User: The target is a protein adenylyltransferase from Brevibacterium.

Target sequence: MPPLTPKEQARWDSYLPYEDQRVLLNIPEITSYEAWKQAEYSHAEDQLVDIASGAIEIPATFDVDHAKAVHQALFDGFYEWAGECRQVPLSDGRIEFAPYDEIVSSLAEAGAHFKQHLEVGGDREAFIIAACEATARWNYAHPFREGNGWTMKVVLD

Starting minibinder: MFEEAFRKVVSKITGDNMQQVVVVLELLKKAILKLKKEGKEKEKKKIIKKADLLEYIKSVEDLEELAEFIEKNFLQ

Modelled complex:
């Protein structure tokens, strides 16, 4: 992972206020890794039910605004930064995700590609290929500090 | 049907399995492309492979099992 600038380091540290450096700043102030993961899962699952039932309405624009609205809906009340794209570099140990100043364009490319295949209304197999490719582009974009999988699930739905 | 496989994968997405999801969807994409490259004389074989996938999708719950099935039956 490349070295962080002083500004990036300050932003990185602001996510990690607890002794266990795996645990992100969260509104309930949970400090145990297992408890944090369980609470995040339960919170996201509850919010997903409300989104699926139509209690929370999100326009499907397939761009950064769509992703931010979904993330806000899923994580409002759990993360103070819900709905805010990361302003730090991120990796999963094998893949360095998109530079944070390229998130908007990366999501726009994923969305445009996917929408193009929706509107042509043709070959279902071509549509599924496009959906698979859009998912990979979304994964590369990785727009949030955490919750990207849950957000992507809703966007793909 | 590949569409059902895609929907199955989406139904299993959580905050913790995004890398597994990407791998499975990449395998699904490769399977679709490989079947499109096969000529007309293999059309009966394509129908059988698609039917086998559809039957398997009804019972599979584990993304790793689905990935192995796609790899063995479409990409070998």
């Amino acid at each position: 992972m490349p070295p962080l600038t002083p500004k990036e380091q300050a932003r990185w540290d602001s996510y990690l206020p607890y002794e266990d450096q795996r645990v992100l700043l969260n509104i309930p102030e949970i400090t145990s890794y297992e408890a944090w993961k369980q609470a995040e899962y339960s919170h996201a699952e509850d919010q997903l039910v409300d989104i699926a039932s139509g209690a929370i309405e999100i326009p499907a624009t397939f761009d950064v605004d769509h992703a931010k609205a979904v993330h806000q809906a899923l994580f409002d009340g759990f993360y103070e930064w819900a709905g805010e794209c990361r302003q730090v570099p991120l990796s999963d140990g094998r893949i360095e995700f998109a530079p944070y100043d390229e998130i908007v364009s990366s999501l726009a490319e994923a969305g445009a590609h996917f929408k193009q295949h929706l509107e042509v209304g043709g070959d279902r197999e071509a549509f599924i290929i496009a959906a698979c490719e859009a998912t990979a582009r979304w994964n590369y974009a990785h727009p949030f500090r955490e919750g990207n999988g849950w957000t992507m699930k809703v966007v793909l739905d | 049907m590949f569409e059902e496989a895609f929907r199955k994968v989406v139904s299993k997405i959580t905050g913790d399995n995004m890398q597994q999801v990407v791998v499975v969807l990449e395998l699904l994409k490769k399977a679709i492309l490989k079947l499109k490259k096969e000529g007309k004389e293999k059309e009966k074989k394509k129908i059988i492979k698609k039917a086998d996938l559809l039957e398997y999708i009804k019972s599979v719950e584990d993304l790793e099992e689905l990935a192995e099935f796609i790899e063995k039956n479409f990409l070998q």

Every structure and binding effect discussed here is computed rather than measured.

What does F2G+M18I+L28P do to the binder?

Reply: Binder F2 rests on target E125, M18 lies against target W138, N139, H142, N148, G149 and M152, and L28 grazes target I128 and C132. Predicted binding is reduced. No reliable pose emerges, perhaps because glycine and proline destabilize helices. The starting design remains the template, the best so far.

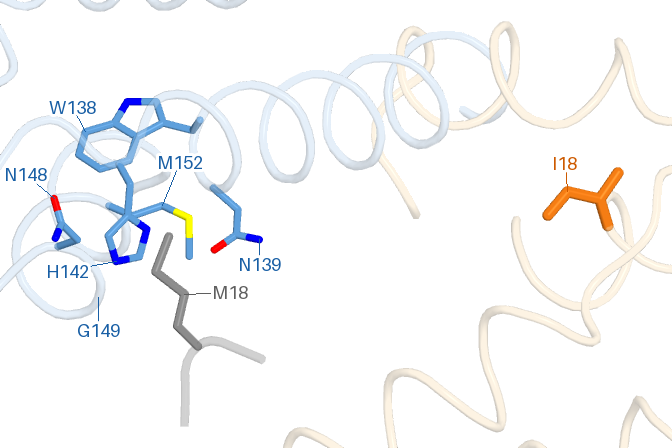
M18I is overlaid on the earlier pose, with the old side chain gray, the new one orange and target residues, including W138 and M152, blue. In every panel, a dashed line is a polar contact in that particular model; only those that persist from model to model count as bonds in the text.

User: And F2Y+E3I+L25A?

Reply: F2 touches target E125, E3 forms a salt bridge with target R124 and touches I128, and L25 covers target C132 and T135. This step reduces predicted binding. The binder's placement is uncertain; losing a charge pair and nonpolar bulk may contribute.

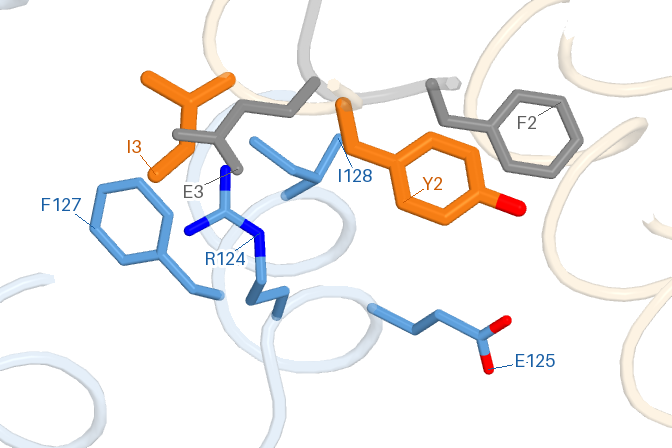
E3I and F2Y appear with target R124, E125, F127 and I128.

User: What about S11K+L28S?

Reply: S11's backbone hydrogen-bonds to target K153, while L28 brushes target I128 and C132. Predicted binding is reduced. New contacts cannot be trusted, though lysine might repel target K153.

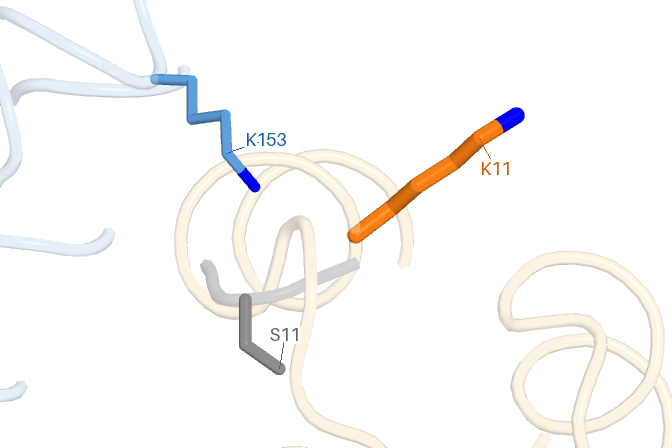
S11K is superimposed on the earlier pose beside target K153.

User: How does F6V+M18D+V21L fare?

Reply: F6 lies on target I128, A131 and C132, M18 occupies the patch around target W138, and V21 skims target M152. The result is reduced predicted binding, without a dependable pose. Shrinking F6 and burying a charge could both be costly.

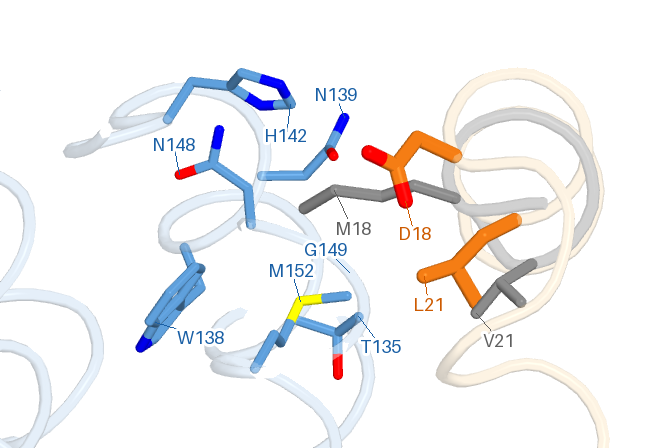
M18D and V21L are shown with target residues including W138, N139 and M152.

User: And K12R+L25N+L28M?

Reply: L25 sits against target C132 and T135; K12 only brushes target K153, and L28 target I128 and C132. Predicted binding is reduced. The complex is unresolved, but polar asparagine plausibly suits that surface less than leucine.

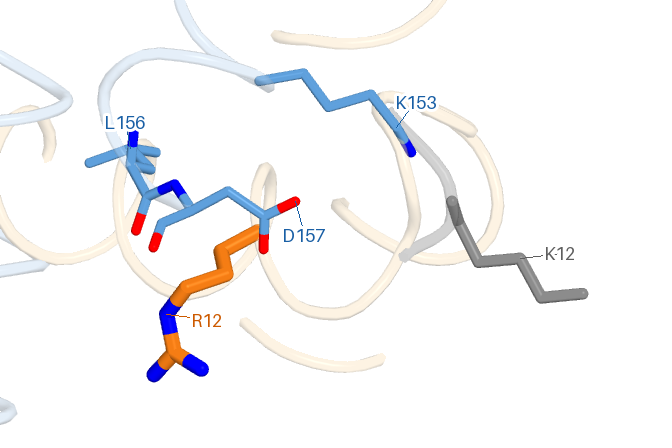
K12R is laid over the earlier pose near target K153, L156 and D157.

User: What happens with E3F+I13F?

Reply: E3 meets target R124 and I128, and loop residue I13 meets target G149 and K153. Predicted binding is essentially unchanged, so the template stays. F3 lies against target R124, F127 and I128, and F13 reaches target M152. Added packing may offset the lost salt bridge and backbone hydrogen bond.

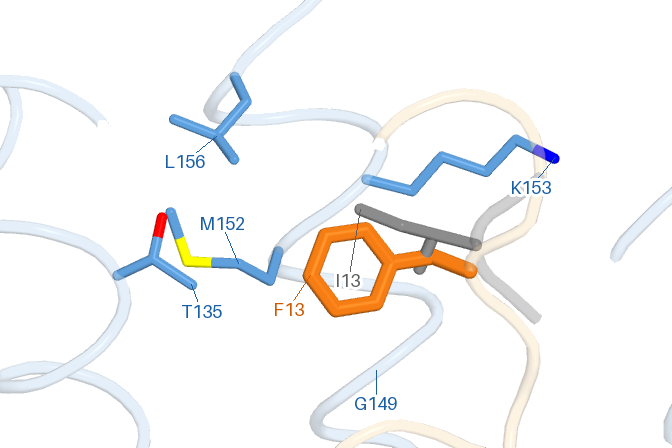
I13F appears with target residues including G149, M152 and K153.

User: And V22I+K29I?

Reply: On helix 2, V22 contacts target N139, and K29 spans target I129, C132 and E133. The pair reduces predicted binding and leaves no trustworthy pose. Crowding at 22 or losing the positive charge near target E133 could be responsible.

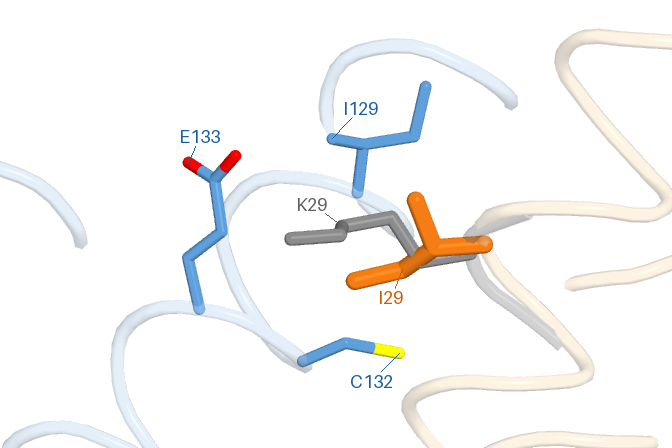
K29I is shown with target I129, C132 and E133.

User: What does L33K+K45E do?

Reply: L33 touches target I129; K45, on helix 3, has no lasting target contact. Predicted binding is improved, and this becomes the template. K33 still touches target I129 and E45 finds no partner, so the contacts do not explain the gain.

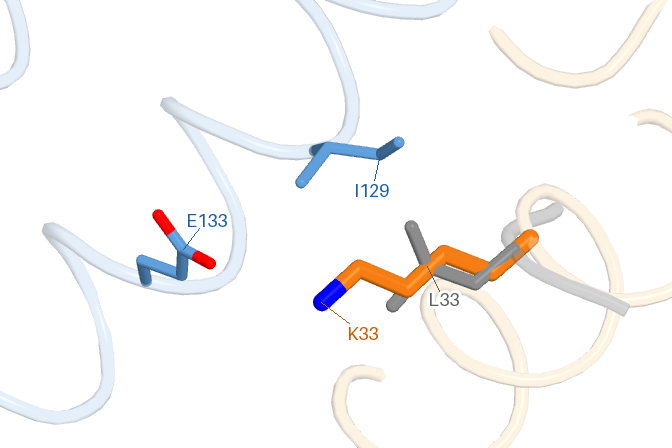
L33K appears beside target I129 and E133.

User: How about D16W+Q19R+L28W?

Reply: D16 pairs with target K37, Q19 skims target D92 and I95, and L28 grazes target I128 and C132. Predicted binding is greatly reduced. The binder cannot be placed reliably; three larger side chains may overcrowd helix 2's binding face.

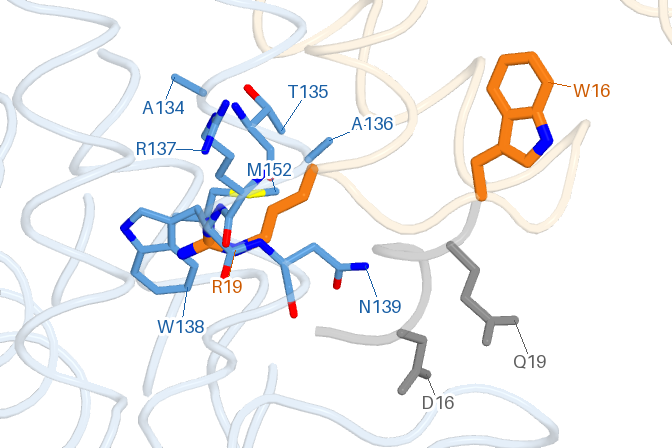
D16W and Q19R are overlaid on the earlier pose with target residues including W138, N139 and M152.

User: And D16E+K29R+K33L?

Reply: D16 and K29 form salt bridges with target K37 and E133 respectively, and K33 touches target I129. With predicted binding about unchanged, the template stays. E16 keeps its bridge, R29 keeps its packing but loses its bridge, and L33 touches target I129, so the interface probably changes too little to matter.

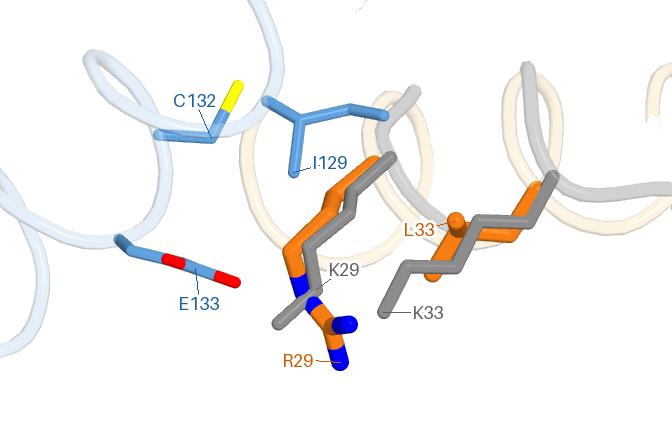
K29R and K33L are drawn with target I129, C132 and E133.

User: What about K12Q+I13D+K29Y?

Reply: K12 brushes target K153, I13 rests on target G149 and K153, and K29 pairs with target E133. Predicted binding is sharply reduced. No clear pose results, possibly because nonpolar loop packing and a salt bridge disappear together.

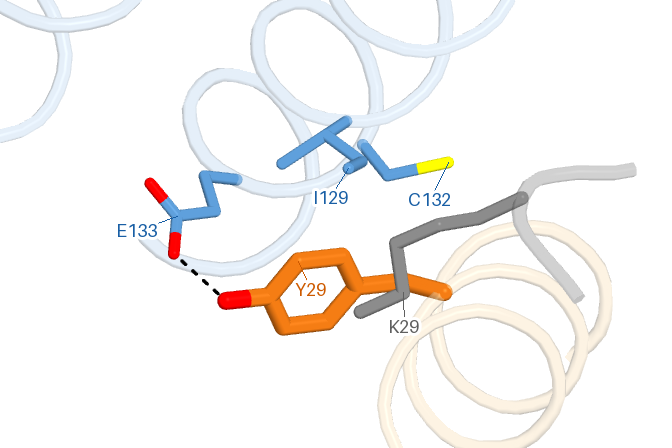
K29Y is shown near target I129, C132 and E133.

User: And T14P+L53K+D62E?

Reply: Loop residue T14 skims target G149 and W150; L53 and D62 lack steady target partners. This step improves predicted binding and becomes the template. P14 meets target Y41 and the binder shifts: F2 gains target F127 and I128, F6 trades target I128 for T135, and E3 loses its salt bridge. Proline may stiffen the loop, though its effect is not isolated.

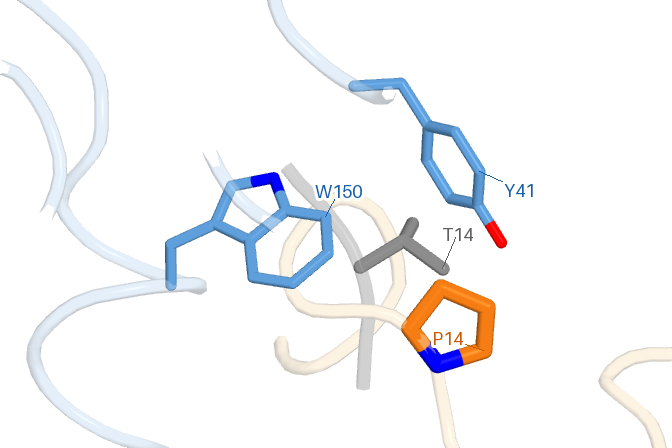
T14P appears with target Y41 and W150.

User: What does K33L+E45K do?

Reply: K33 now only grazes target I129 and E133, and E45 has no steady contact. Restoring both original residues leaves predicted binding roughly unchanged, and the template stays. L33 just brushes target I129, suggesting these positions matter little in the shifted pose.

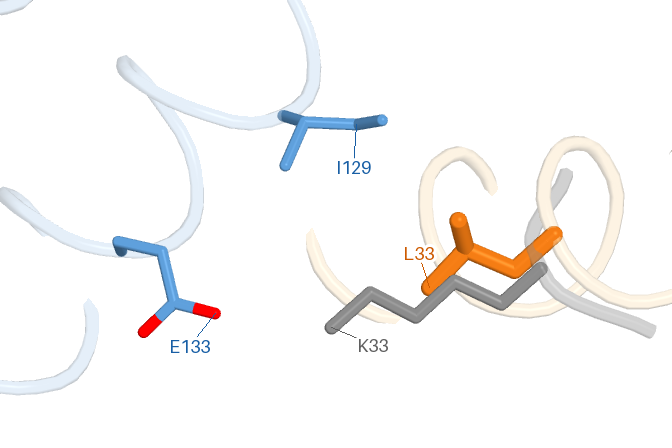
K33L is drawn beside target I129 and E133.

User: And S11E+D16S+Q19H?

Reply: S11's backbone bonds to target K153. D16 pairs with target K37 and hydrogen-bonds to W150, near the target's acidic E40 and E146, while Q19 hydrogen-bonds to target N139. Predicted binding is reduced. E11 keeps the backbone bond, but S16 merely skims target Y41 and W150 and H19 loses contact, so lost polar interactions are a likely cause.

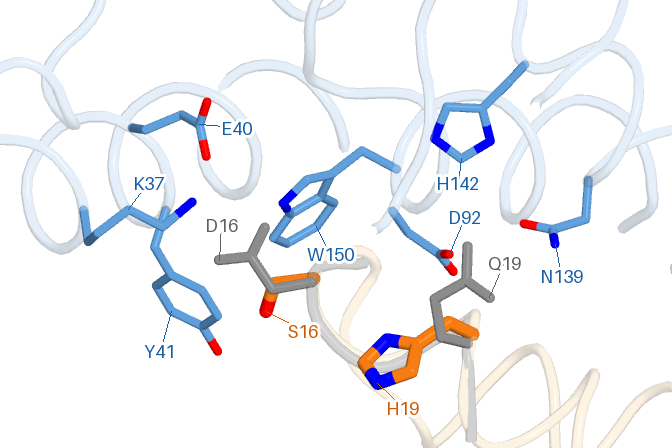
D16S and Q19H appear with target residues including K37, N139 and W150.

User: How does L28F+K33L fare?

Reply: L28 lightly touches target I128, and K33 target I129 and E133. Predicted binding is improved, and both mutations enter the template. F28 and L33 only graze target I128 and I129 respectively, leaving the gain unexplained.

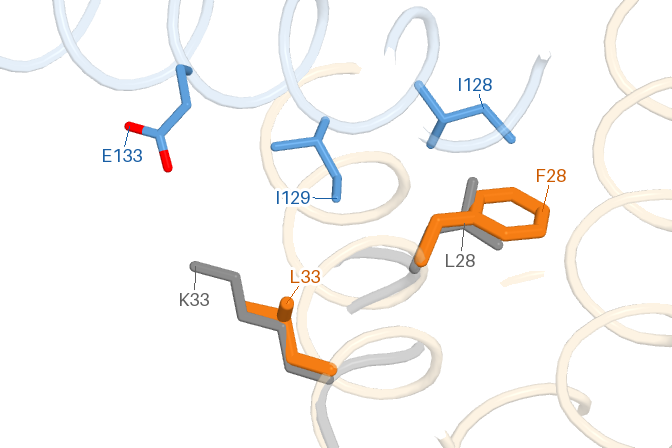
K33L and L28F are shown with target I128, I129 and E133.

User: What about K44E+D52S?

Reply: On helix 3, K44 forms a salt bridge with target E125, and D52 with target R124. Predicted binding is greatly reduced. E44 now sits near target E125's like charge and S52 has no partner, so repulsion probably compounds the loss of both bridges.

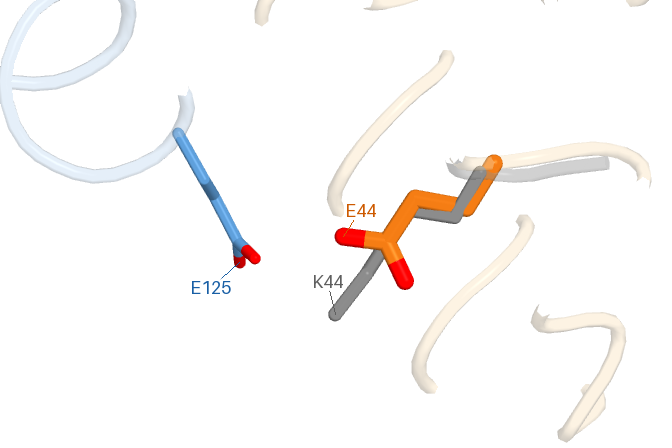
K44E appears beside target E125.

User: And E4K+K50L+E71I?

Reply: None of these residues consistently touches the target. Predicted binding is improved, making this the template. The replacements find no partners either, but F6 gains target H117 and V10 gains target D157, suggesting an indirect effect.

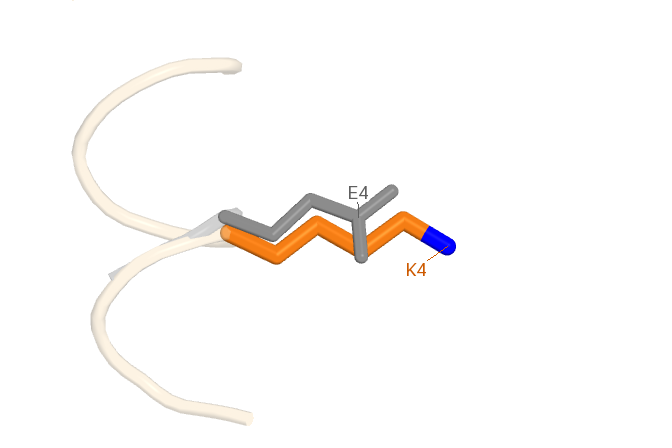
E4K is shown with no target residue close enough to draw.

User: What happens with K12S+L33K+E65K?

Reply: K12 brushes target K153, L33 brushes target I129, and E65 has no regular partner. Predicted binding is practically unchanged, so the template stays. S12 skims target K153, K33 skims target E133 and K65 remains unengaged, consistent with peripheral roles.

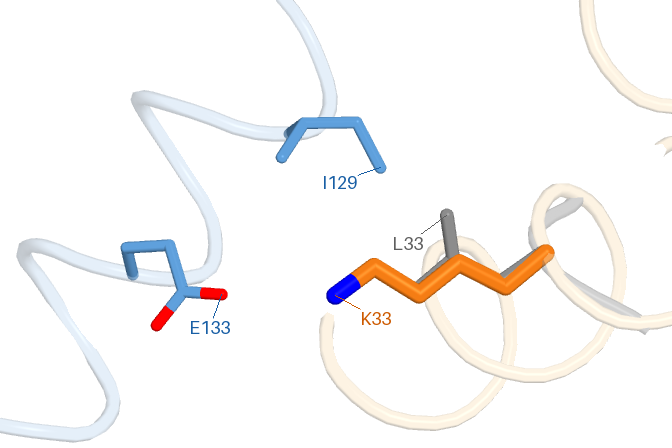
L33K is drawn with target I129 and E133.

User: And F2A+K12S+N17G?

Reply: F2 lies on target F127 and I128, K12 grazes target K153, and N17 lacks a steady contact. Predicted binding is improved, and all three are kept. A2 meets target R124 and F127, while S12 and G17 add no contacts. Binder F6 gains target F127, perhaps because alanine makes room, though no mutation can be credited alone.

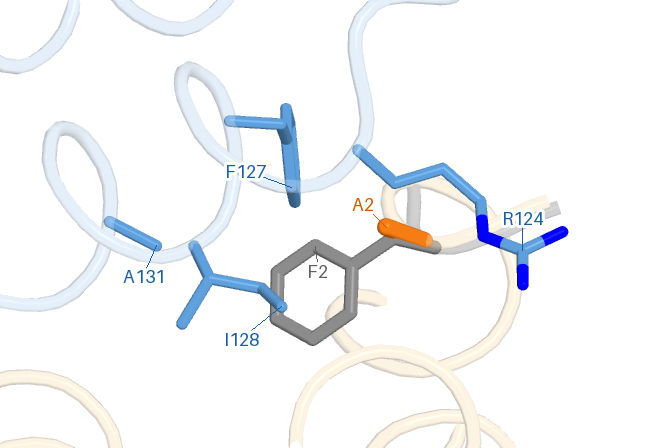
F2A appears with target R124, F127, I128 and A131.

User: Which design is best overall?

Reply: That last template, with a confidently modelled interface and greatly improved predicted binding over the start. It carries F2A+E4K+K12S+T14P+N17G+L28F+K45E+K50L+L53K+D62E+E71I.

Final sequence: MAEKAFRKVVSSIPGDGMQQVVVVLELFKKAILKLKKEGKEKEKEKIIKLADKLEYIKSVEELEELAEFIIKNFLQ

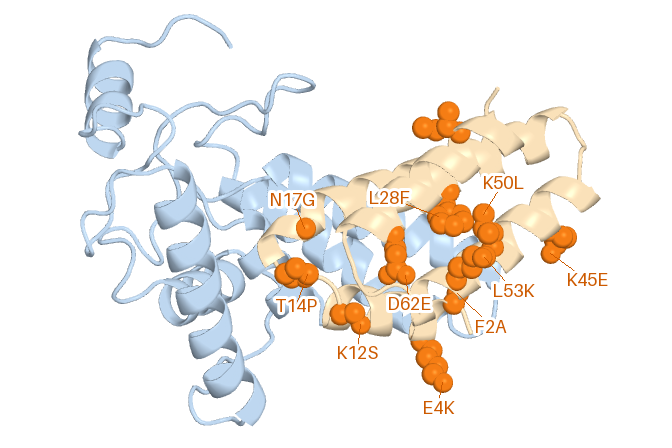
The final complex shows the target pale blue, the binder pale orange and side chains differing from the start as orange spheres.

User: What does this target want from a binder?

Reply: The predictions favor nonpolar side chains along the target's helices: binder F6 on target F127, A131 and T135, L25 on target C132 and T135, and I32, I48 and A51 around target I128. Binder M18 and V22 extend that face toward target G149 and N139, and P14 covers target Y41 and W150.

They also favor lysines at binder positions 29, facing target E133, and 36 and 44, facing target E125, plus backbone hydrogen bonds from binder V10, S11 and I13 to target K153.

Because mutations come in groups, individual warnings are inferences. The predictions argue against acidic residues at binder positions 13, 18 and 44, small or polar replacements for L25, uncharged replacements for K29, and enlarging positions 16, 19 and 28 together.